# Reading the interface between a minibinder and LptE

The binder covered a largely helical surface of LptE, the LPS-assembly lipoprotein from Ferrovum, where exposed hydrophobic side chains lay among polar and charged ones. It was a 70-residue minibinder that presented two helices to this surface.

Target sequence: MRSLARLLALFPSPWKTFFFILFPLTLCACGFHLRGLPEAQFHTLYLDGKMGEVADQELKQQVLHQTHITLVNQSDKADVVLTLSPIQNTQQILTLNAEGTVSQYTLYARLSYRASDNLGNELIPPSTLTVTRLYNYNVIQILGKPAEQQLLTHDMQIDLVHQLLHRVLALHPALGTAAH

Starting binder: SLEEQIRQAKQELDALSREIHQALDEYLRLRNSPDYKRYAARIRQLEQQLRQMSQEFQQKYQEYKALLNQ

This is the structural model for those sequences.
């Protein structure tokens, strides 16, 4: 009897057994990545303010084609009121090559937004979304500057609108028990 | 109708954006390959395709913005 108990003392301590159980659980959590828009927890959305012509149209198209939400034209008819500001686009030179010319640059698109219910209760506090793109100068040489700028702007606004909707669709505006 | 024209123009622009990105990814992969000389003909073909699609994208983008401003 005593010899088996001492052989078991060579096994990992209880904290090592705990790590064997906990470690697989953490891997599962880290591996999850959503590619699409979640199912909405509400039915009607009012858009208060504008982001810009192309971004506004992108938002409308994603809502109409990728969700079951109805856009309403009166805030008192909405489950969620989404308040939007004009997108700020900026460009910064990131690196120069050995000849002192632009090698890489960074594009930013920044959106300020907030959300409430139709009674003015806050659902999302004033927040910012930033989309960033790194671009190599070699790509500019192939595409040409005007087309490259338009393509990047187009892609960034699609991504920015997608990220915005991903956050908005997770809202539960009709919960009387969620007073914050 | 104007709404249908806007939707169609956006769909065409989105599709062309995807085609440009696919061709650009292949171009960069081949150009940066140690064996890039084996792919010289394909690289030249991709350069020509990218230039053509870039001109088309610029044209369609201006048409799309014009529709949005009506």
């Amino acid at each position: 009897m005593r010899s088996l108990a001492r052989l078991l003392a060579l096994f990992p301590s209880p904290w090592k057994t705990f790590f064997f159980i906990l470690f697989p659980l953490t891997l599962c959590a880290c591996g999850f990545h959503l590619r699409g828009l979640p199912e909405a927890q509400f039915h009607t959305l009012y858009l208060d303010g504008k982001m810009g012509e192309v971004a506004d149209q992108e938002l409308k198209q994603q809502v109409l084609h990728q969700t079951h939400i109805t856009l309403v034209n009166q805030s008192d008819k909405a489950d969620v009121v989404l308040t939007l500001s004009p997108i700020q686009n900026t460009q910064q030179i990131l690196t120069l090559n050995a000849e002192g010319t632009v090698s890489q640059y960074t594009l930013y698109a920044r959106l300020s937004y907030r959300a409430s219910d139709n009674l003015g209760n806050e659902l999302i506090p004033p927040s910012t979304l930033t989309v960033t793109r790194l671009y190599n100068y070699n790509v500019i040489q192939i595409l040409g500057k005007p087309a490259e700028q338009q393509l990047l702007t187009h892609d960034m606004q699609i991504d920015l609108v997608h990220q915005l909707l991903h956050r908005v669709l997770a809202l539960h505006p009709a919960l009387g028990t969620a007073a914050h | 109708s104007l709404e249908e024209q806007i939707r169609q123009a956006k769909q065409e622009l989105d599709a062309l954006s995807r085609e440009i990105h696919q061709a650009l990814d292949e171009y960069l992969r081949l150009r940066n390959s140690p064996d890039y000389k084996r792919y010289a003909a394909r690289i030249r073909q991709l350069e020509q395709q990218l230039r053509q699609m870039s001109q088309e994208f610029q044209q369609k983008y201006q048409e799309y913005k014009a529709l949005l401003n009506q």

All structures and binding changes here were computed predictions, not measurements. Each variant was built on and compared with the template, meaning the best design up to that point.

## The central helix and the loop end

According to the prediction, binder Phe57 to Lys made the binder far worse at holding the target. The ring, on the second helix, had rested against target Gln150, Leu151 and His154. With lysine no reliable complex emerged, suggesting that a flexible, charged chain could not replace that broad surface.

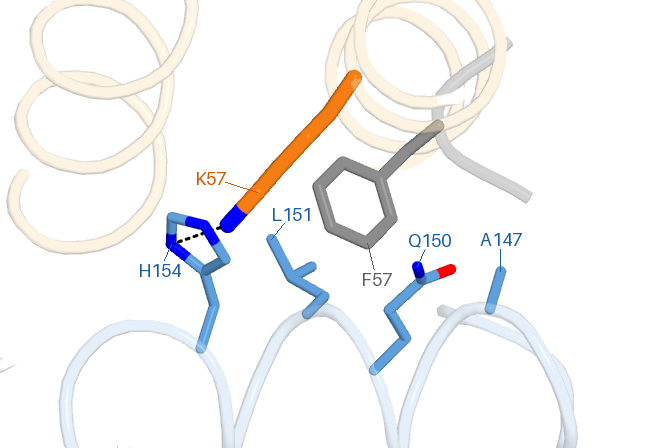
Phe57 to Lys beside target Gln150, Leu151 and His154, with the old side chain gray, the new one orange and target residues blue. The close-ups each come from a single predicted structure, whose polar contacts are dashed; some don't hold up in repeat predictions, and the text doesn't count them.

The predicted change in binding for Leu28 to Ala, on the first helix, was a large increase. Leucine had only grazed target Val139, whereas alanine sat against it. Binder Tyr27 also reached Val139, and binder Ile20 met target Leu143, so the smaller side chain probably let the helix settle closer. This variant became the template.

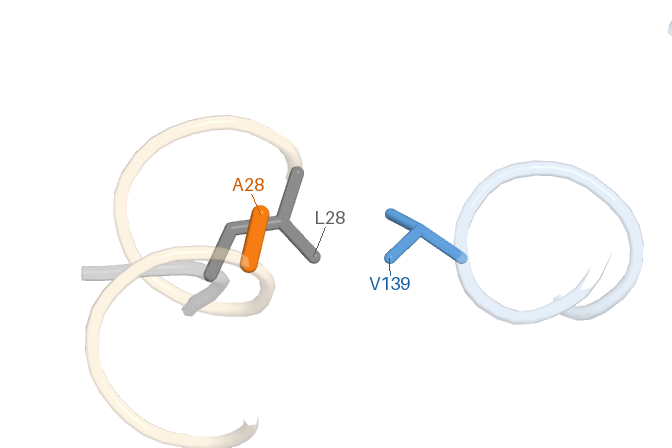
Leu28 to Ala beside target Val139.

## The acidic edge and neighboring positions

Following Leu13 to Tyr and Leu68 to Met, predicted binding was sharply reduced. Binder Leu13 had brushed target His154, while Leu68 had lain against target Glu53, Val54 and Gln57. The variant had no dependable placement, and neither replacement could be blamed separately.

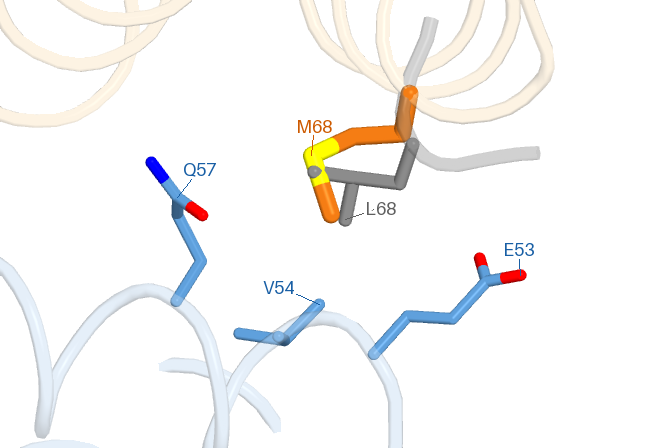
Leu68 to Met beside target Glu53, Val54 and Gln57.

With Asp14 to Glu in place, modelled binding fell steeply. The binder's aspartate had formed a hydrogen bond with target His154. Glutamate lost it and lay near target Glu58, so the extra methylene apparently traded a useful contact for charge repulsion.

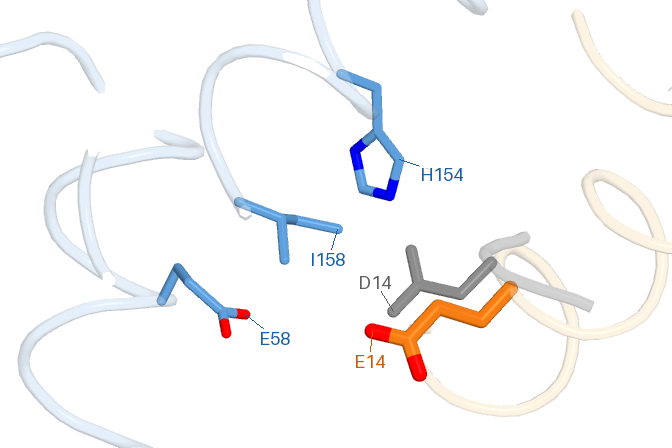
Asp14 to Glu near target Glu58, His154 and Ile158.

Leu13 to Asp with Tyr64 to Phe was predicted to leave the binder much worse at holding the target. The pair put a charge where leucine had skimmed target His154 and removed a hydroxyl from the ring touching target Val54. No credible complex formed to show which mattered.

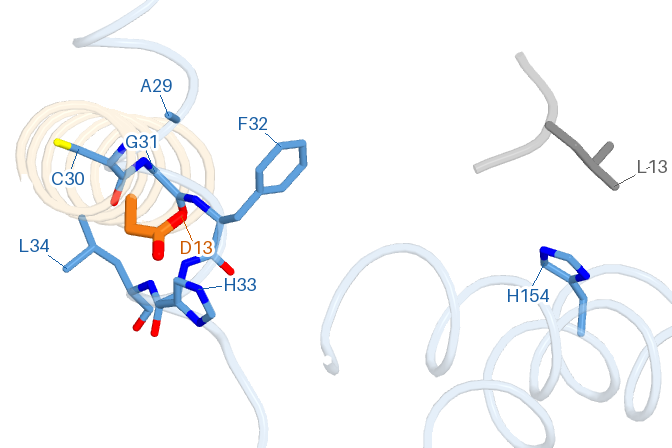
Leu13 to Asp, overlaid on the template's pose, with target His154 and the stretch from Ala29 to Leu34.

For Phe57 to Ser, the computed result was a large decrease in binding. Serine was too small to span target Gln150, Leu151 and His154, and the binder's placement became uncertain. Since serine is neutral, lost ring packing offered a better explanation than charge for this result and the lysine one together.

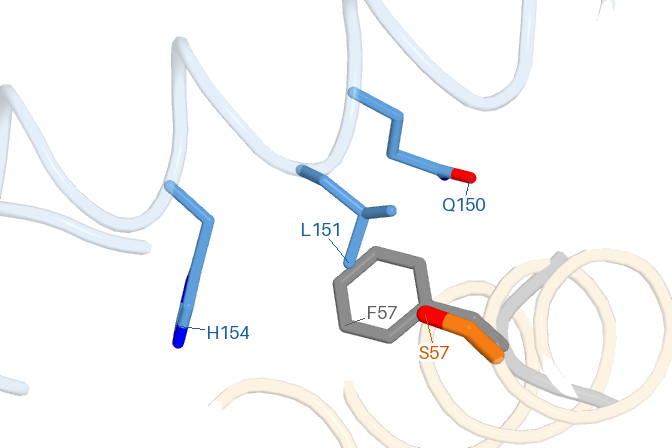
Phe57 to Ser beside target Gln150, Leu151 and His154.

After Tyr61 to Phe and Leu68 to Met, predicted binding was reduced. The new ring kept its contacts with target Val54 and Gln150, but methionine retained only target Gln57, giving up Glu53 and Val54. Binder Tyr64 also left Val54. Thinner coverage there may have been the cost, although the replacements were not separated.

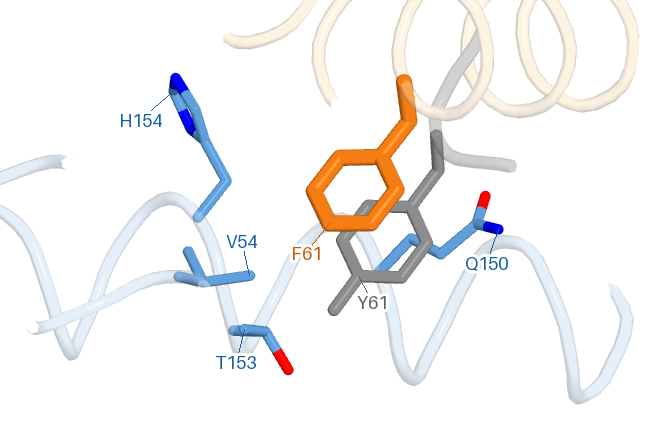
Tyr61 to Phe among target Val54, Gln150, Thr153 and His154.

## Around target Leu151 and Asp155

With Arg7 to Leu and Gln58 to Tyr, modelled binding stayed about level. Leucine, like arginine, hardly reached target Gln61 and His65. Tyrosine settled onto target Pro146, Ala147 and Gln150, which glutamine had only skimmed, and binder His21 gained target Leu151. However, binder Ser17 and His21 lost their hydrogen bonds to target Asp155, and Ile20 left target Leu143. Gains and losses may have cancelled, and the template was unchanged.

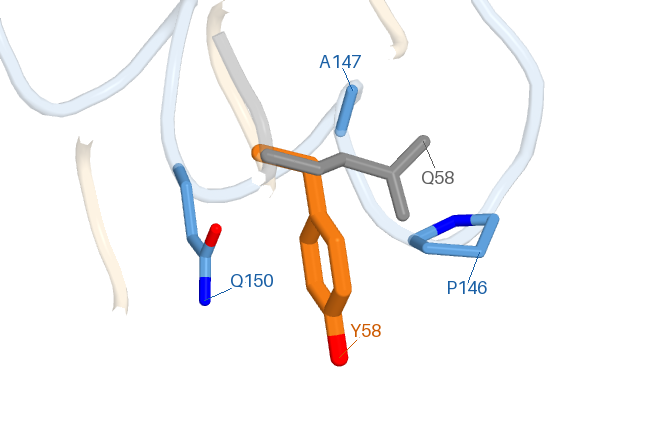
Gln58 to Tyr beside target Pro146, Ala147 and Gln150.

According to the prediction, Ile20 to Asp with Phe57 to Leu made the binder far worse at holding the target. One put a carboxylate where isoleucine had met target Leu143, and the other removed the ring over target Leu151. Either could explain why no convincing complex appeared.

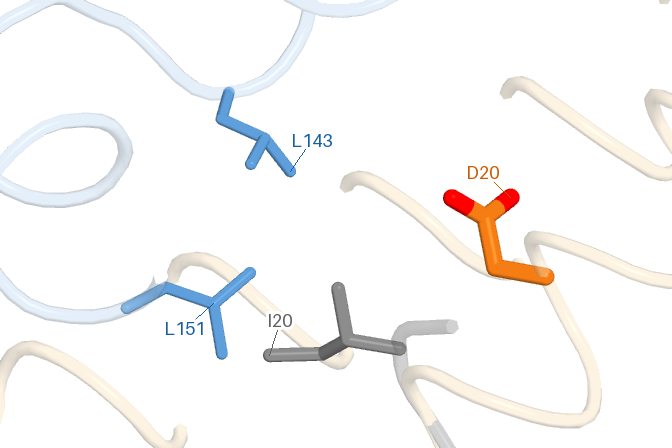
Ile20 to Asp, overlaid on the template's pose, near target Leu143 and Leu151.

The predicted change for Arg7 to Tyr with His21 to Phe was an increase in binding. Tyrosine lay against target His65, which arginine had scarcely touched. Phenylalanine gave up histidine's hydrogen bond to target Asp155 but contacted Tyr135, Leu151, Leu152 and Asp155. The added packing seemingly outweighed that loss and others at binder Ser17, Ile20 and Tyr64. Both replacements entered the template, with the credit shared.

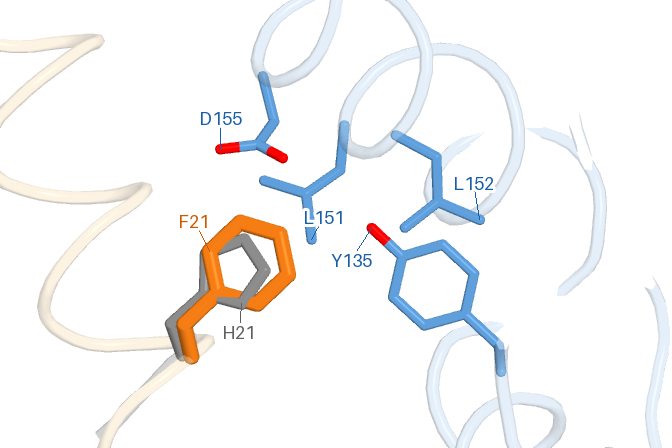
His21 to Phe among target Tyr135, Leu151, Leu152 and Asp155.

Following Phe21 to Ile and Phe57 to Arg, computed binding was greatly reduced. Isoleucine kept target Leu151 and Asp155 but missed Tyr135 and Leu152, while arginine kept target Gln150 and Leu151 but lost His154. Binder Ile6, Ser54 and Gln58 also shed contacts, as though removing both rings had loosened the wider interface.

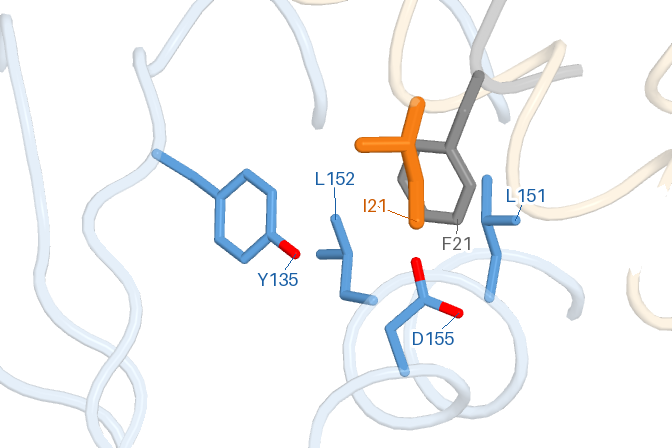
Phe21 to Ile among target Tyr135, Leu151, Leu152 and Asp155.

## The target His154 region

With Leu13 to Ile and Asp14 to Glu, predicted binding fell sharply. Isoleucine made no lasting target contact, and glutamate again lost the His154 hydrogen bond while staying near target Glu58. Binder Phe57 also slipped off His154. Glutamate alone had caused a large drop earlier, so isoleucine's share was unclear.

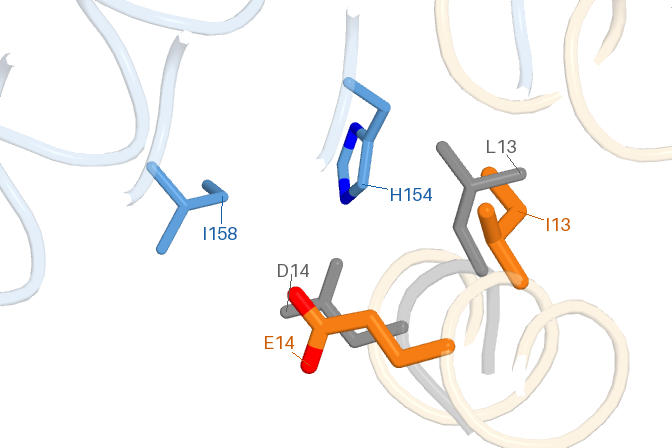
Asp14 to Glu and Leu13 to Ile near target His154 and Ile158.

Ser17 to Glu with Ala28 to Phe was predicted to make the binder worse at holding the target. Glutamate gained packing on target Leu151 and a hydrogen bond to His154, but brought its charge close to Asp155. Phenylalanine added target Asn136 and Asn138 to the Val139 contact, yet binder Leu24, Tyr27 and Glu47 lost target Leu143, Val139 and Ile142, respectively. Repulsion, renewed bulk at position 28, or both probably outweighed the new contacts.

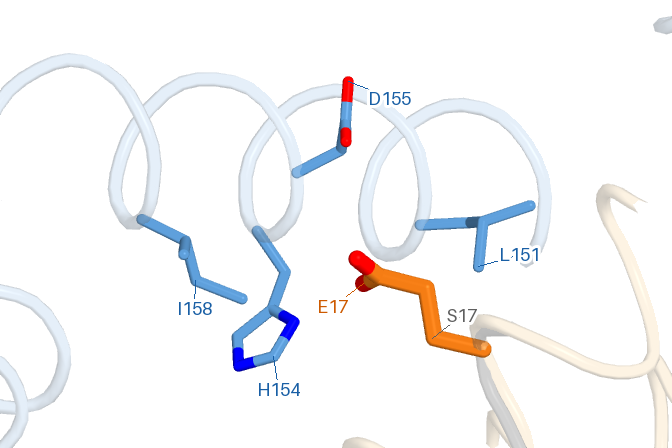
Ser17 to Glu among target Leu151, His154, Asp155 and Ile158.

For Asp14 to Asn with Lys65 to His, the modelled change was a large decrease in binding. Asparagine kept the hydrogen bond to target His154 and removed the like charge near Glu58. Histidine swapped lysine's salt bridge to target Glu53 for a hydrogen bond and packing, and binder Asn69 lost its own bond to Glu53. The missing salt bridge was a plausible cause, though asparagine could not be excluded.

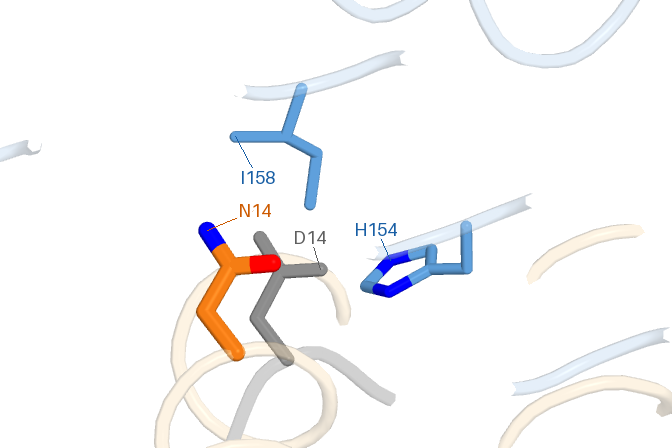
Asp14 to Asn near target His154 and Ile158.

After Ile20 to Leu and Phe57 to Tyr, predicted binding was enhanced. Leucine contacted target Leu151 as isoleucine had. Tyrosine kept target Gln150 and Leu151 but not His154, and binder Gln58 gained target Pro146. These small shifts did not clearly explain the gain. Both replacements joined the template.

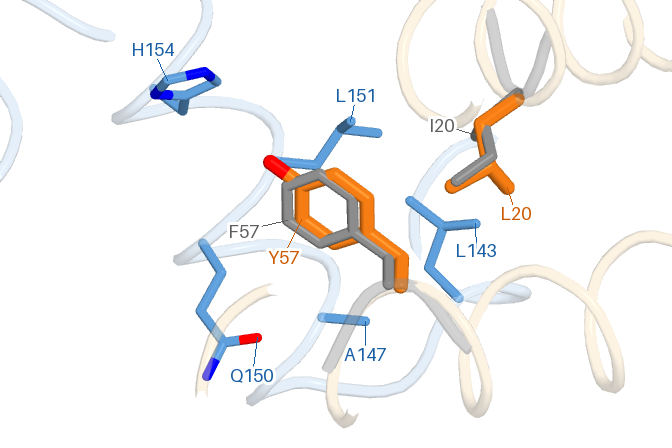
Phe57 to Tyr and Ile20 to Leu near target Leu143, Ala147, Gln150, Leu151 and His154.

With Tyr57 to Met and Gln58 to Thr, computed binding fell steeply. The old side chains had covered target Pro146, Gln150 and Leu151, and without them no trustworthy complex emerged. This fitted a preference for a ring at binder position 57, although threonine may have contributed.

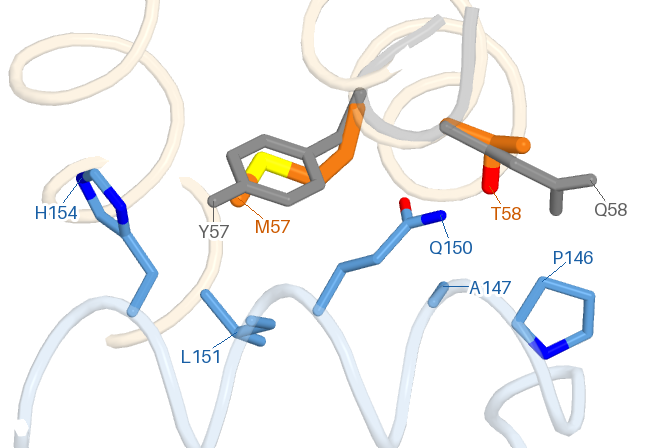
Tyr57 to Met and Gln58 to Thr beside target Pro146, Ala147, Gln150, Leu151 and His154.

## The whole interface

The best design carried Arg7 to Tyr, Ile20 to Leu, His21 to Phe, Leu28 to Ala and Phe57 to Tyr. Its interface was modelled with confidence, and its predicted binding was far better than that of the starting binder.

Final binder: SLEEQIYQAKQELDALSRELFQALDEYARLRNSPDYKRYAARIRQLEQQLRQMSQEYQQKYQEYKALLNQ

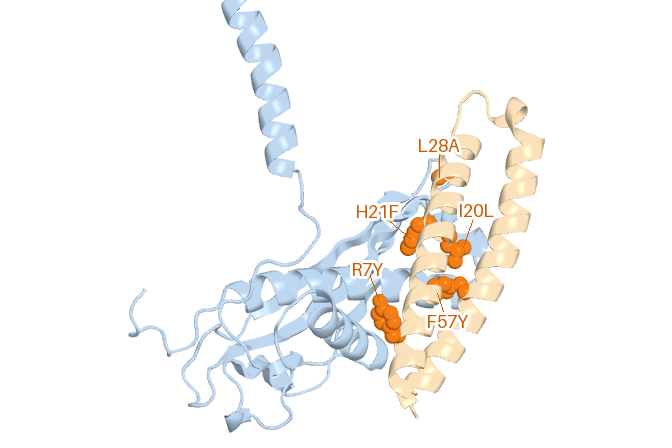
The final complex, with the target pale blue, the binder pale orange and the side chains that differ from the start as orange spheres.

The predictions favored hydrophobic cover around target Leu151: an aromatic at binder position 57, phenylalanine at 21 and leucine at 20. Every variant lacking a ring at 57 fared far worse. Near target Val139, Ile142 and Leu143, they favored a small side chain at 28, with binder Leu24, Tyr27 and Leu50 supplying the packing.

Toward the other end, the favored design placed Tyr7 on target His65 and Leu68 on target Val54, with binder Lys10 and Lys65 forming salt bridges to target Glu58 and Glu53. It retained Leu13 and Asp14, although the latter's hydrogen bond to target His154 was absent from the final model. The clearest thing to avoid there was glutamate at 14. Evidence from paired replacements also argued, less firmly, against acids at 13, 17 and 20, bulk at 28, histidine at 65 and methionine at 68.